Shaping a nanobody against an ASCH domain

This site on an ASCH domain-containing protein from Actinomycetes poses a problem of mixed chemistry. A strongly acidic stretch lies beside a cluster of aromatic and aliphatic side chains, with exposed backbone nearby. A binder has to cover oily surface while compensating polar groups for the water they lose.

The target sequence is: MELGSPGEMRAELNGLVLAGTKRATAGLFSDYEEDGEAIEQPGEVMVLVDDDLAEVGRIVITGFEVVPFDQVTDEFARSEGEGFADHAAWAVAHRRFWESYGLVITGETLISCTSFRLANG

The starting nanobody is: EVQLVESGGGLVQPGGSLRLSCAASGFTFRTYDMSWVRQAPGKGLEWVSYISGNDGSTNYADSVKGRFTISRDNSKNTLYLQMNSLRAEDTASYYCARTRAIGGRRSVWGQGTLVTVSS

The two are predicted to dock like this:
């Protein structure tokens, strides 16, 4: 699993996961559709990697849900561990970021909500 | 089908220059970040450079800063790496990679192109 952009962002996000603070990540379900990629399954073990794709930790998938953008819960927003207190804070940040890439975000945009824990810890 | 195809590698003398290309297909190129990563013979992977899909901002590993320039042409779905002042330690297979900053996705990789810097 590759979190964020290479460099400071990835190091920061990896640090939050390794500290146990970040327990979820949100993505665009359209990315799975574009790539034809299988969704993550509960119990699946994934390797967390640095910029050079070296292992820095392991996570176990605990859940995967596809929900409309407007229906991402306050609980999920907090579980991302990135300082979002509620859906509103999460939505402002994620809409701004995805729209900066020219992606179209509406209240009905499907979000991949992936939950996980550190393996052994 | 997502594909990334690198080209432009070859044999070059120290101090020389090469321009690598990466042709992308099967996805919406302009909405992704792109990277160059290299692997020297018998060594691990080393990140080289990154270019953002949103504002075109760039970043470089210290080992190549000032000598290499990453760029992209979204109208041609192509990523470039201009390599100047090449040194023997730049000898490696060079890979382009597609990444997405938020969402925790795997990068998609090309097959690589070999650059050999030898006197």
């Amino acid at each position: 699993m590759e979190l964020g952009s290479p460099g400071e962002m990835r190091a920061e996000l990896n640090g939050l996961v390794l500290a146990g603070t970040k327990r979820a990540t949100a993505g665009l379900f359209s990315d799975y559709e574009e790539d034809g990629e299988a969704i993550e399954q509960p119990g699946e073990v994934m390797v967390l990697v640095d910029d050079d794709l070296a292992e820095v930790g392991r996570i176990v998938i605990t859940g995967f849900e596809v929900v409309p953008f407007d229906q991402v819960t306050d609980e999920f927003a907090r579980s991302e561990g990135e300082g979002f207190a509620d859906h509103a804070a999460w939505a402002v940040a994620h809409r701004r970021f995805w729209e900066s890439y020219g992606l179209v975000i509406t209240g009905e945009t499907l979000i991949s909500c992936t939950s996980f824990r550190l393996a052994n810890g | 089908e997502v594909q990334l195809v690198e080209s432009g590698g070859g044999l070059v003398q120290p101090g020389g220059s090469l321009r690598l290309s990466c042709a992308a297909s099967g996805f919406t190129f302009r909405t992704y970040d792109m990277s160059w990563v290299r692997q020297a013979p018998g060594k691990g992977l080393e990140w080289v450079s990154y270019i953002s899909g949103n504002d075109g901002s760039t970043n470089y590993a210290d080992s190549v800063k000032g000598r290499f320039t990453i760029s992209r042409d979204n109208s041609k779905n192509t990523l470039y790496l201009q390599m100047n002042s090449l040194r023997a330690e730049d000898t490696a297979s060079y890979y382009c990679a597609r990444t997405r900053a938020i969402g925790g996705r795997r990068s998609v990789w090309g097959q690589g192109t070999l650059v050999t810097v030898s006197s």

All structures and binding effects here are computed, not measured. Residues are numbered sequentially along each chain, without an antibody numbering scheme.

At the start, the binder's CDR1 loop reaches from target Asp31 and Glu34 to target Tyr101 and Leu103. CDR2 meets target Ser5, Pro6, Ser100 and Tyr101. CDR3 brings arginines to the acidic stretch and nonpolar side chains to target Phe97 and Trp98. Each step makes its swaps in the incumbent, the best binder design so far.

The first step puts tryptophan in place of Phe27 in CDR1 and valine in place of Arg105 in CDR3. The bottom line on this pair is much poorer predicted binding. Phe27 rests against target Glu34, while Arg105 lies on target Tyr32 and forms salt bridges with target Asp35 and Glu37. The variant cannot be placed reliably on the target. Losing the positive charge is a plausible cause, but the larger ring may also interfere.

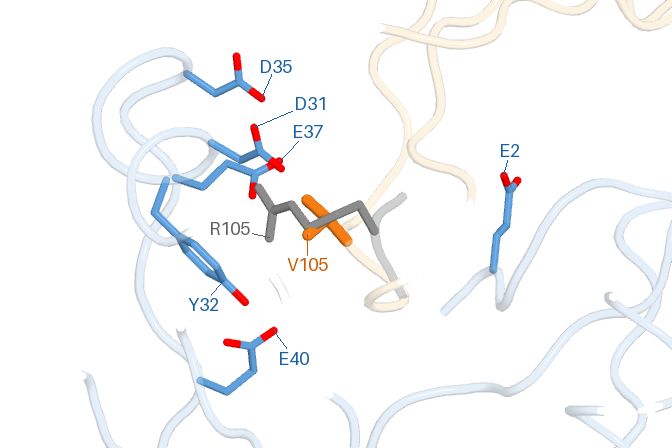
Valine in place of binder Arg105 near target Tyr32, Asp35 and Glu37, with the old side chain gray, the new one orange and target residues blue. Throughout, dashed lines are the polar contacts of just the one model drawn; the discussion ignores those that don't recur across predictions.

The next step puts asparagine in place of binder Tyr32 and glycine in place of Asp33, both in CDR1. With these in place, predicted binding falls sharply. The tyrosine hydrogen-bonds to target Asp31 and Glu34, and the aspartate to target Tyr101. No dependable complex emerges, perhaps because asparagine has less reach and glycine has no side chain to offer.

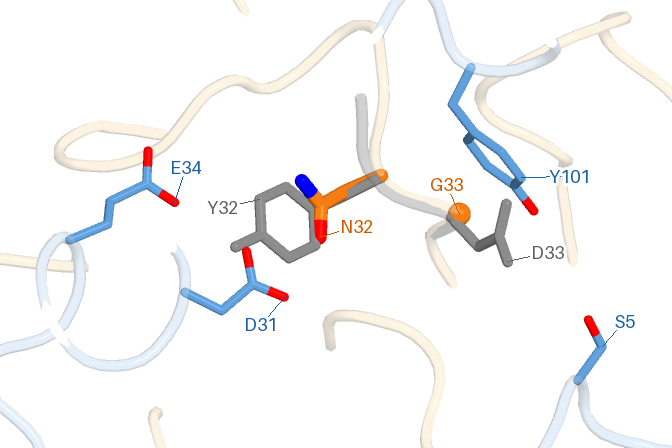
Asparagine and glycine in place of binder Tyr32 and Asp33, overlaid on the earlier pose near target Asp31, Glu34 and Tyr101.

Tryptophan in place of Phe27 now comes with aspartate in place of Arg105. Once these swaps are made, the modelled interaction is severely undermined. Aspartate would bring negative charge to the spot where arginine pairs with target Asp35 and Glu37, although no trustworthy structure confirms a repulsion. Both Arg105 variants also carry the tryptophan, so the effects cannot be separated.

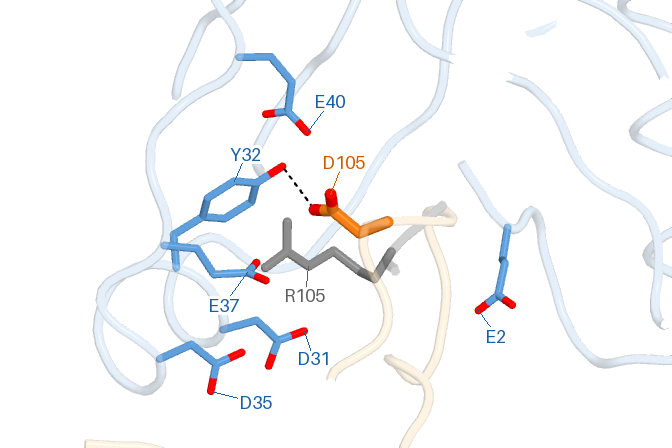
Aspartate in place of binder Arg105, with target Asp35, Glu37 and Glu40.

Next come tryptophan in place of Thr31 in CDR1 and tyrosine in place of Gly53 in CDR2. The upshot is much poorer predicted binding. Thr31 sits against target Leu103, and Gly53 only grazes target Tyr101. Large rings may not fit where such small residues sit, though the variant's position is too uncertain to tell. The starting design remains the incumbent.

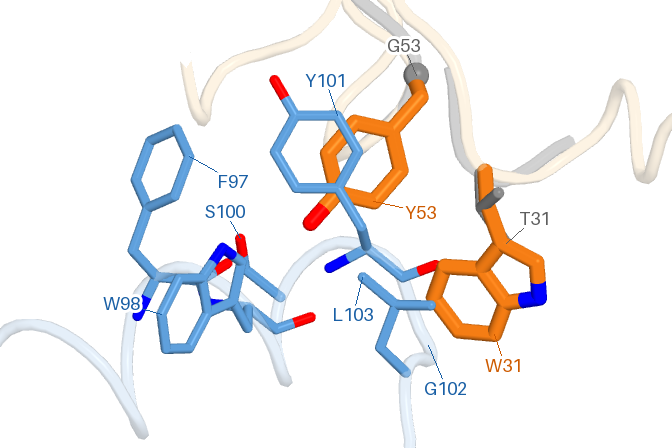
Tryptophan and tyrosine in place of binder Thr31 and Gly53, overlaid on the earlier pose near target Tyr101 and Leu103.

Within CDR3, the following step puts tyrosine in place of Thr99 and serine in place of Ala101. With both present, predicted binding rises, and this becomes the incumbent. Thr99 scarcely reaches target Glu2, whereas Tyr99 lies against target Pro6, and aromatic faces generally pair well with proline rings. Ser101 keeps alanine's backbone hydrogen bond to target Gly4 and its packing against target Gly4, Ser5, Met9 and Phe97. Elsewhere, binder Arg100 meets target Leu28, binder Ile102 gains a backbone hydrogen bond to target Trp98, and binder Arg105 trades target Asp35 for Glu40.

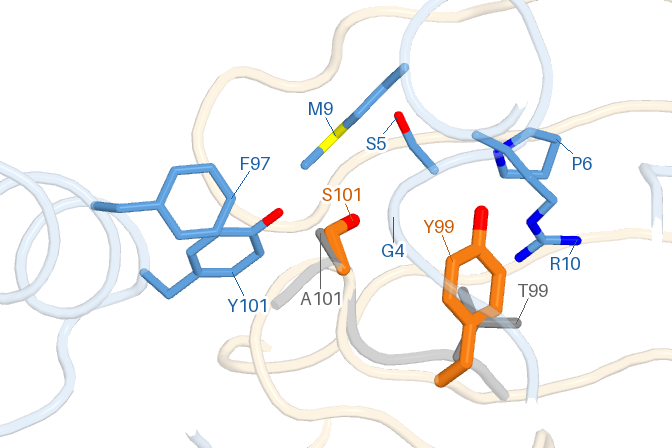
Tyrosine and serine in place of binder Thr99 and Ala101, with target Gly4, Pro6, Met9 and Phe97.

The same loop then receives glutamate in place of Ser101 and valine in place of Ile102. Once they are introduced, the computed interaction is badly weakened. Both original residues touch target Met9 and Phe97, and Ile102 also reaches target Trp98. The new contacts are uncertain, but burying a charge here would probably be costly, and valine offers less surface to the rings.

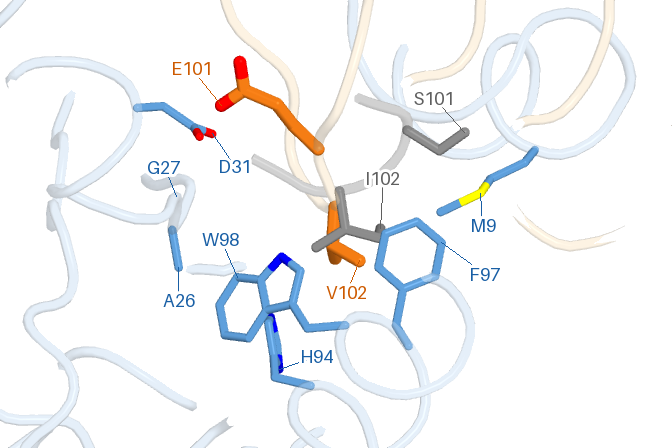
Glutamate and valine in place of binder Ser101 and Ile102, with target Met9, Phe97 and Trp98.

Back in CDR1, serine goes in place of Thr31 and histidine in place of binder Tyr32. The net result is far poorer predicted binding. Serine lacks a methyl group that threonine can offer target Leu103, and histidine may fall short of the tyrosine's partners, target Asp31 and Glu34. Without a reliable bound structure, either could be responsible.

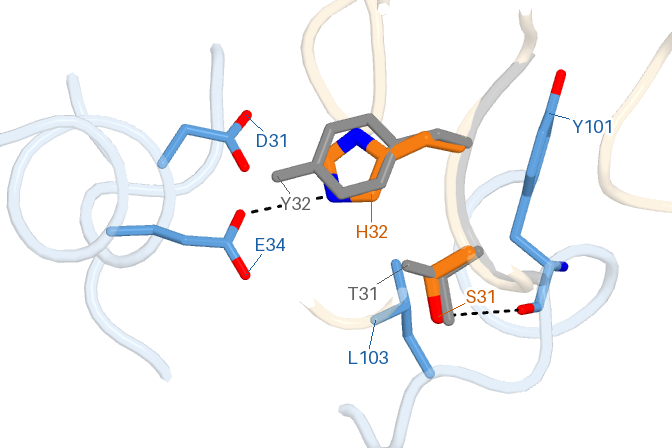
Serine and histidine in place of binder Thr31 and Tyr32, with target Asp31, Glu34 and Leu103.

Serine in place of Thr31 is then tried alone. With this single swap, predicted binding falls steeply. Ser31 hydrogen-bonds to the backbone of target Tyr101 but gives up the packing against target Leu103. CDR3 loosens too: Ser101 leaves target Phe97, and Ile102 loses target Met9 and its hydrogen bond to target Trp98. The threonine methyl seems to help seat the binder in a way that new polar contacts do not replace.

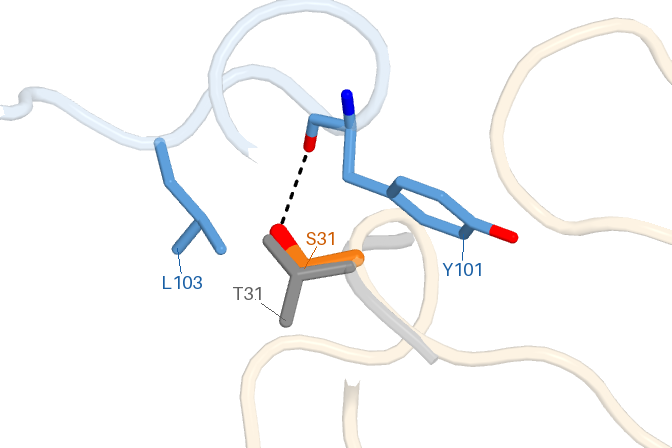
Serine in place of binder Thr31, with target Tyr101 and Leu103.

The next swap is alanine in place of Ser101. Once it is made, the predicted interaction is about the same as in the incumbent, which is retained. Alanine preserves the backbone bond to target Gly4 and the packing against target Ser5, Met9 and Phe97. This variant differs from the start only by Tyr99, which points to the tyrosine as the source of the earlier gain.

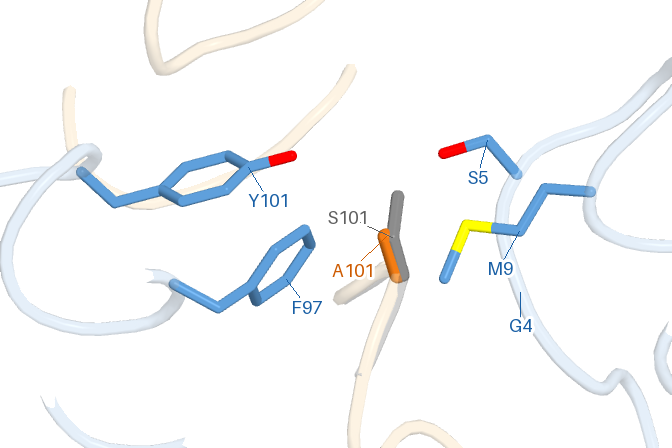
Alanine in place of binder Ser101, with target Gly4, Ser5, Met9 and Phe97.

Methionine in place of Asp33 is now paired with threonine in place of Tyr99. The bottom line here is much poorer computed binding. The swaps remove the carboxylate that hydrogen-bonds to target Tyr101 and the ring that covers target Pro6, and no convincing complex results. Both losses may contribute.

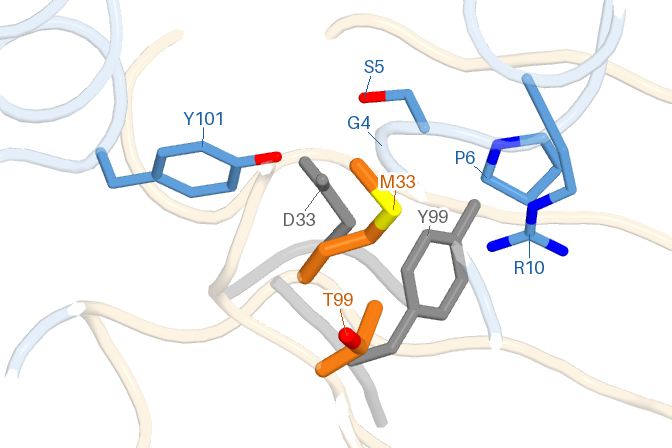
Methionine and threonine in place of binder Asp33 and Tyr99, with target Ser5, Pro6 and Tyr101.

Another step puts leucine in place of Gly104 in CDR3. With leucine there, predicted binding falls. Glycine merely brushes target Glu2, while leucine reaches target Met1 and Met46. CDR1 gains hydrogen bonds, but binder Arg100 leaves target Leu28, and binder Ile102 loses target Met9 and its bond to target Trp98. The added bulk appears to win contacts at the expense of the rest of its loop.

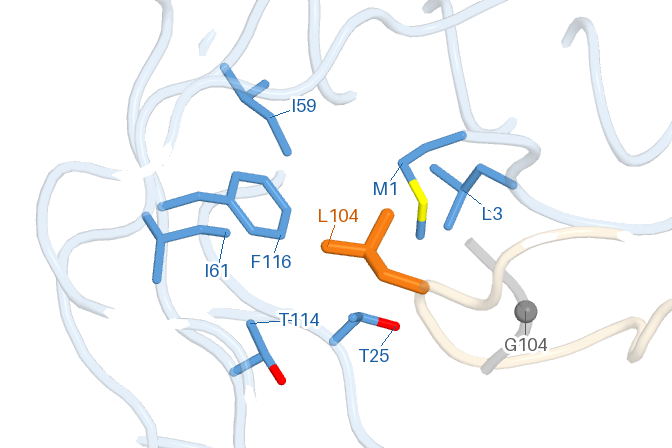
Leucine in place of binder Gly104, with the old binder overlaid on the new pose near target Met1, Leu3 and Thr25.

Next are methionine in place of Tyr50 in CDR2 and phenylalanine in place of Ile102 in CDR3. Once both are made, the modelled interaction is strengthened, giving a new incumbent. Tyr50 lies against target Ser5 and Pro6, whereas Met50 only skims Ser5. Phe102 keeps target Phe97 and Trp98, gives up target Met9 and the backbone bond, and adds target Leu28, Tyr101 and Leu103. Binder Ser101 also gains a hydrogen bond to target Tyr101. A broad ring filling the hydrophobic cluster is an attractive explanation, but neither swap is tested alone.

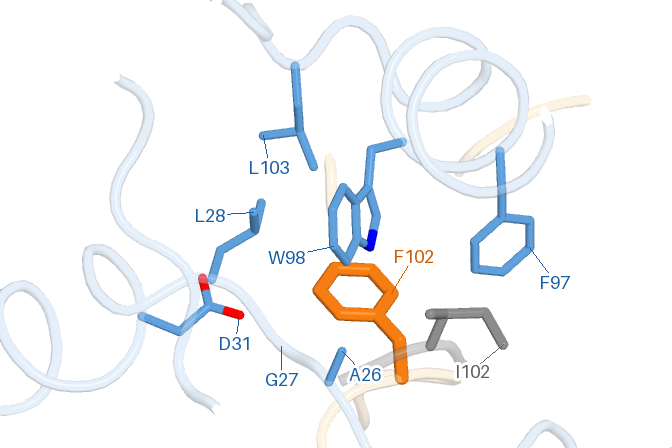
Phenylalanine in place of binder Ile102, with target Leu28, Phe97, Trp98 and Leu103.

One position along CDR3, glutamine goes in place of Gly103. The outcome is far poorer predicted binding. Glycine forms a backbone-to-backbone hydrogen bond with target Ala26. Glutamine loses it and presses against target Gly27 and Asp31 instead, suggesting that a side chain holds the backbones apart.

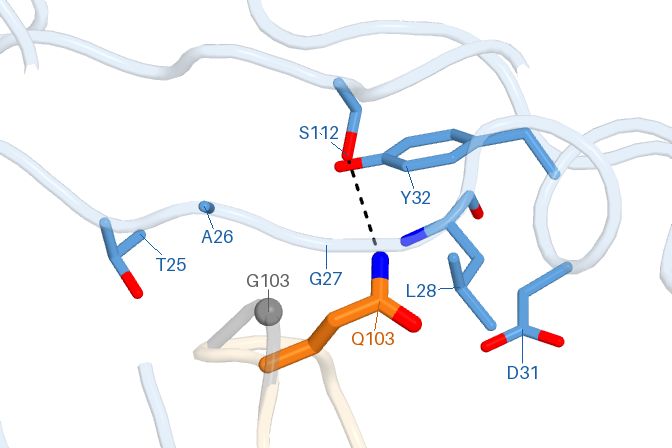
Glutamine in place of binder Gly103, with target Ala26, Gly27 and Asp31.

Serine in place of Thr28 in CDR1 then accompanies glutamate in place of Phe102. With this pair, expected binding drops. Thr28 hydrogen-bonds to target Glu34, which serine hardly contacts. Glu102 still touches target Phe97 and Trp98 and hydrogen-bonds to target His94, but it loses the ring's other partners and sits near target Glu80 and Glu82. Charge repulsion may therefore add to the lost contacts.

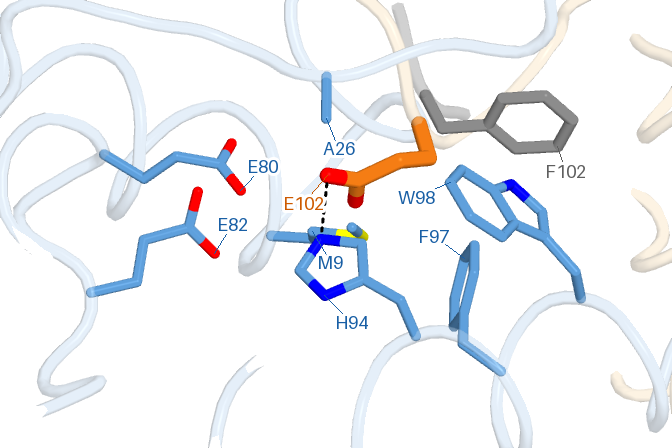
Glutamate in place of binder Phe102, with target Glu80, Glu82, His94 and Trp98.

Alanine in place of Ser101 returns, now alongside Met50 and Phe102. Once this swap is made, the predicted interaction is strengthened, and the variant takes over as incumbent. Serine touches target Gly4 and Ser5 and hydrogen-bonds to target Tyr101, while alanine simply rests against that tyrosine. Binder Arg105 gains a hydrogen bond to target Tyr32 and loses contact with target Asp31. These exchanges do not clearly explain the gain, but the same swap is neutral earlier, so its effect seems to depend on its neighbors.

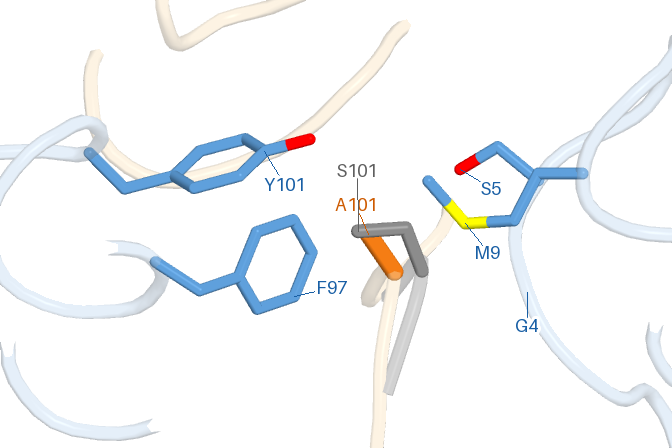
Alanine in place of binder Ser101, with target Gly4, Ser5 and Tyr101.

Leucine then goes in place of Gly103. The bottom line on this swap is much poorer predicted binding. Like glutamine, leucine meets target Gly27 and Asp31 and forfeits the backbone bond to target Ala26. Binder Phe102 also loses target Leu28 and Trp98. Since polar and nonpolar replacements fare alike, the position probably needs glycine's small size or backbone flexibility.

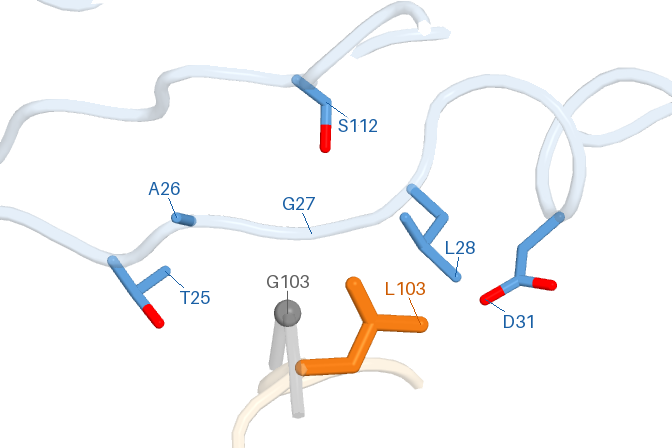
Leucine in place of binder Gly103, with target Ala26, Gly27 and Leu28.

The best design overall carries methionine in place of Tyr50, tyrosine in place of Thr99 and phenylalanine in place of Ile102, with position 101 back at its original alanine. It is predicted to bind far better than the start, and its interface is modelled with confidence.

Its sequence is: EVQLVESGGGLVQPGGSLRLSCAASGFTFRTYDMSWVRQAPGKGLEWVSMISGNDGSTNYADSVKGRFTISRDNSKNTLYLQMNSLRAEDTASYYCARYRAFGGRRSVWGQGTLVTVSS

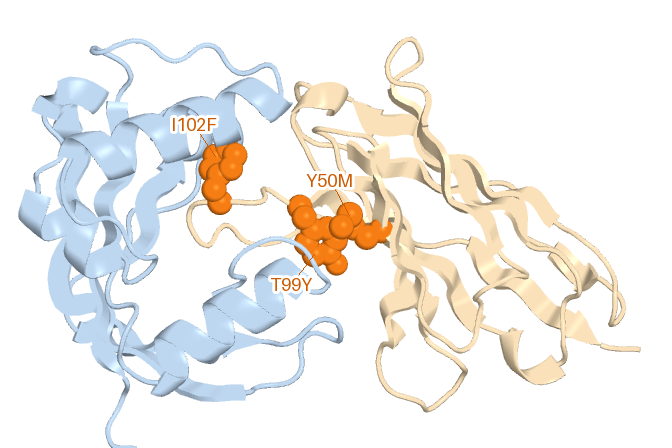
The whole final complex, with the target pale blue, the binder pale orange and side chains that differ from the start as orange spheres.

For this target, the predictions favor a CDR3 that combines aromatic rings with very small residues. Binder Tyr99 covers target Pro6, and binder Phe102 sits among target Leu28, Phe97, Trp98 and Leu103, although its benefit is seen only together with Met50. Between those rings alanine is preferred to serine, and glycines at 103 and 104 appear to let the loop lie close and bond to target Ala26. Binder Arg98, Arg100 and Arg105 supply positive charge for target Asp35, Asp31 and Glu37, respectively.

Outside CDR3, the predictions favor keeping binder Thr31 against target Leu103 and binder Asp33 hydrogen-bonded to target Ser5 and Tyr101. Framework Leu45, Trp47 and Trp109 add packing around target Asp51 and Leu53, though no swap tests them. The clearest things to avoid are side chains at binder positions 103 and 104 and trimming Thr31 to serine. Paired swaps also argue, less directly, against acids at binder positions 101, 102 and 105, extra bulk at 27, 31 and 53, and replacing the binder's Tyr32.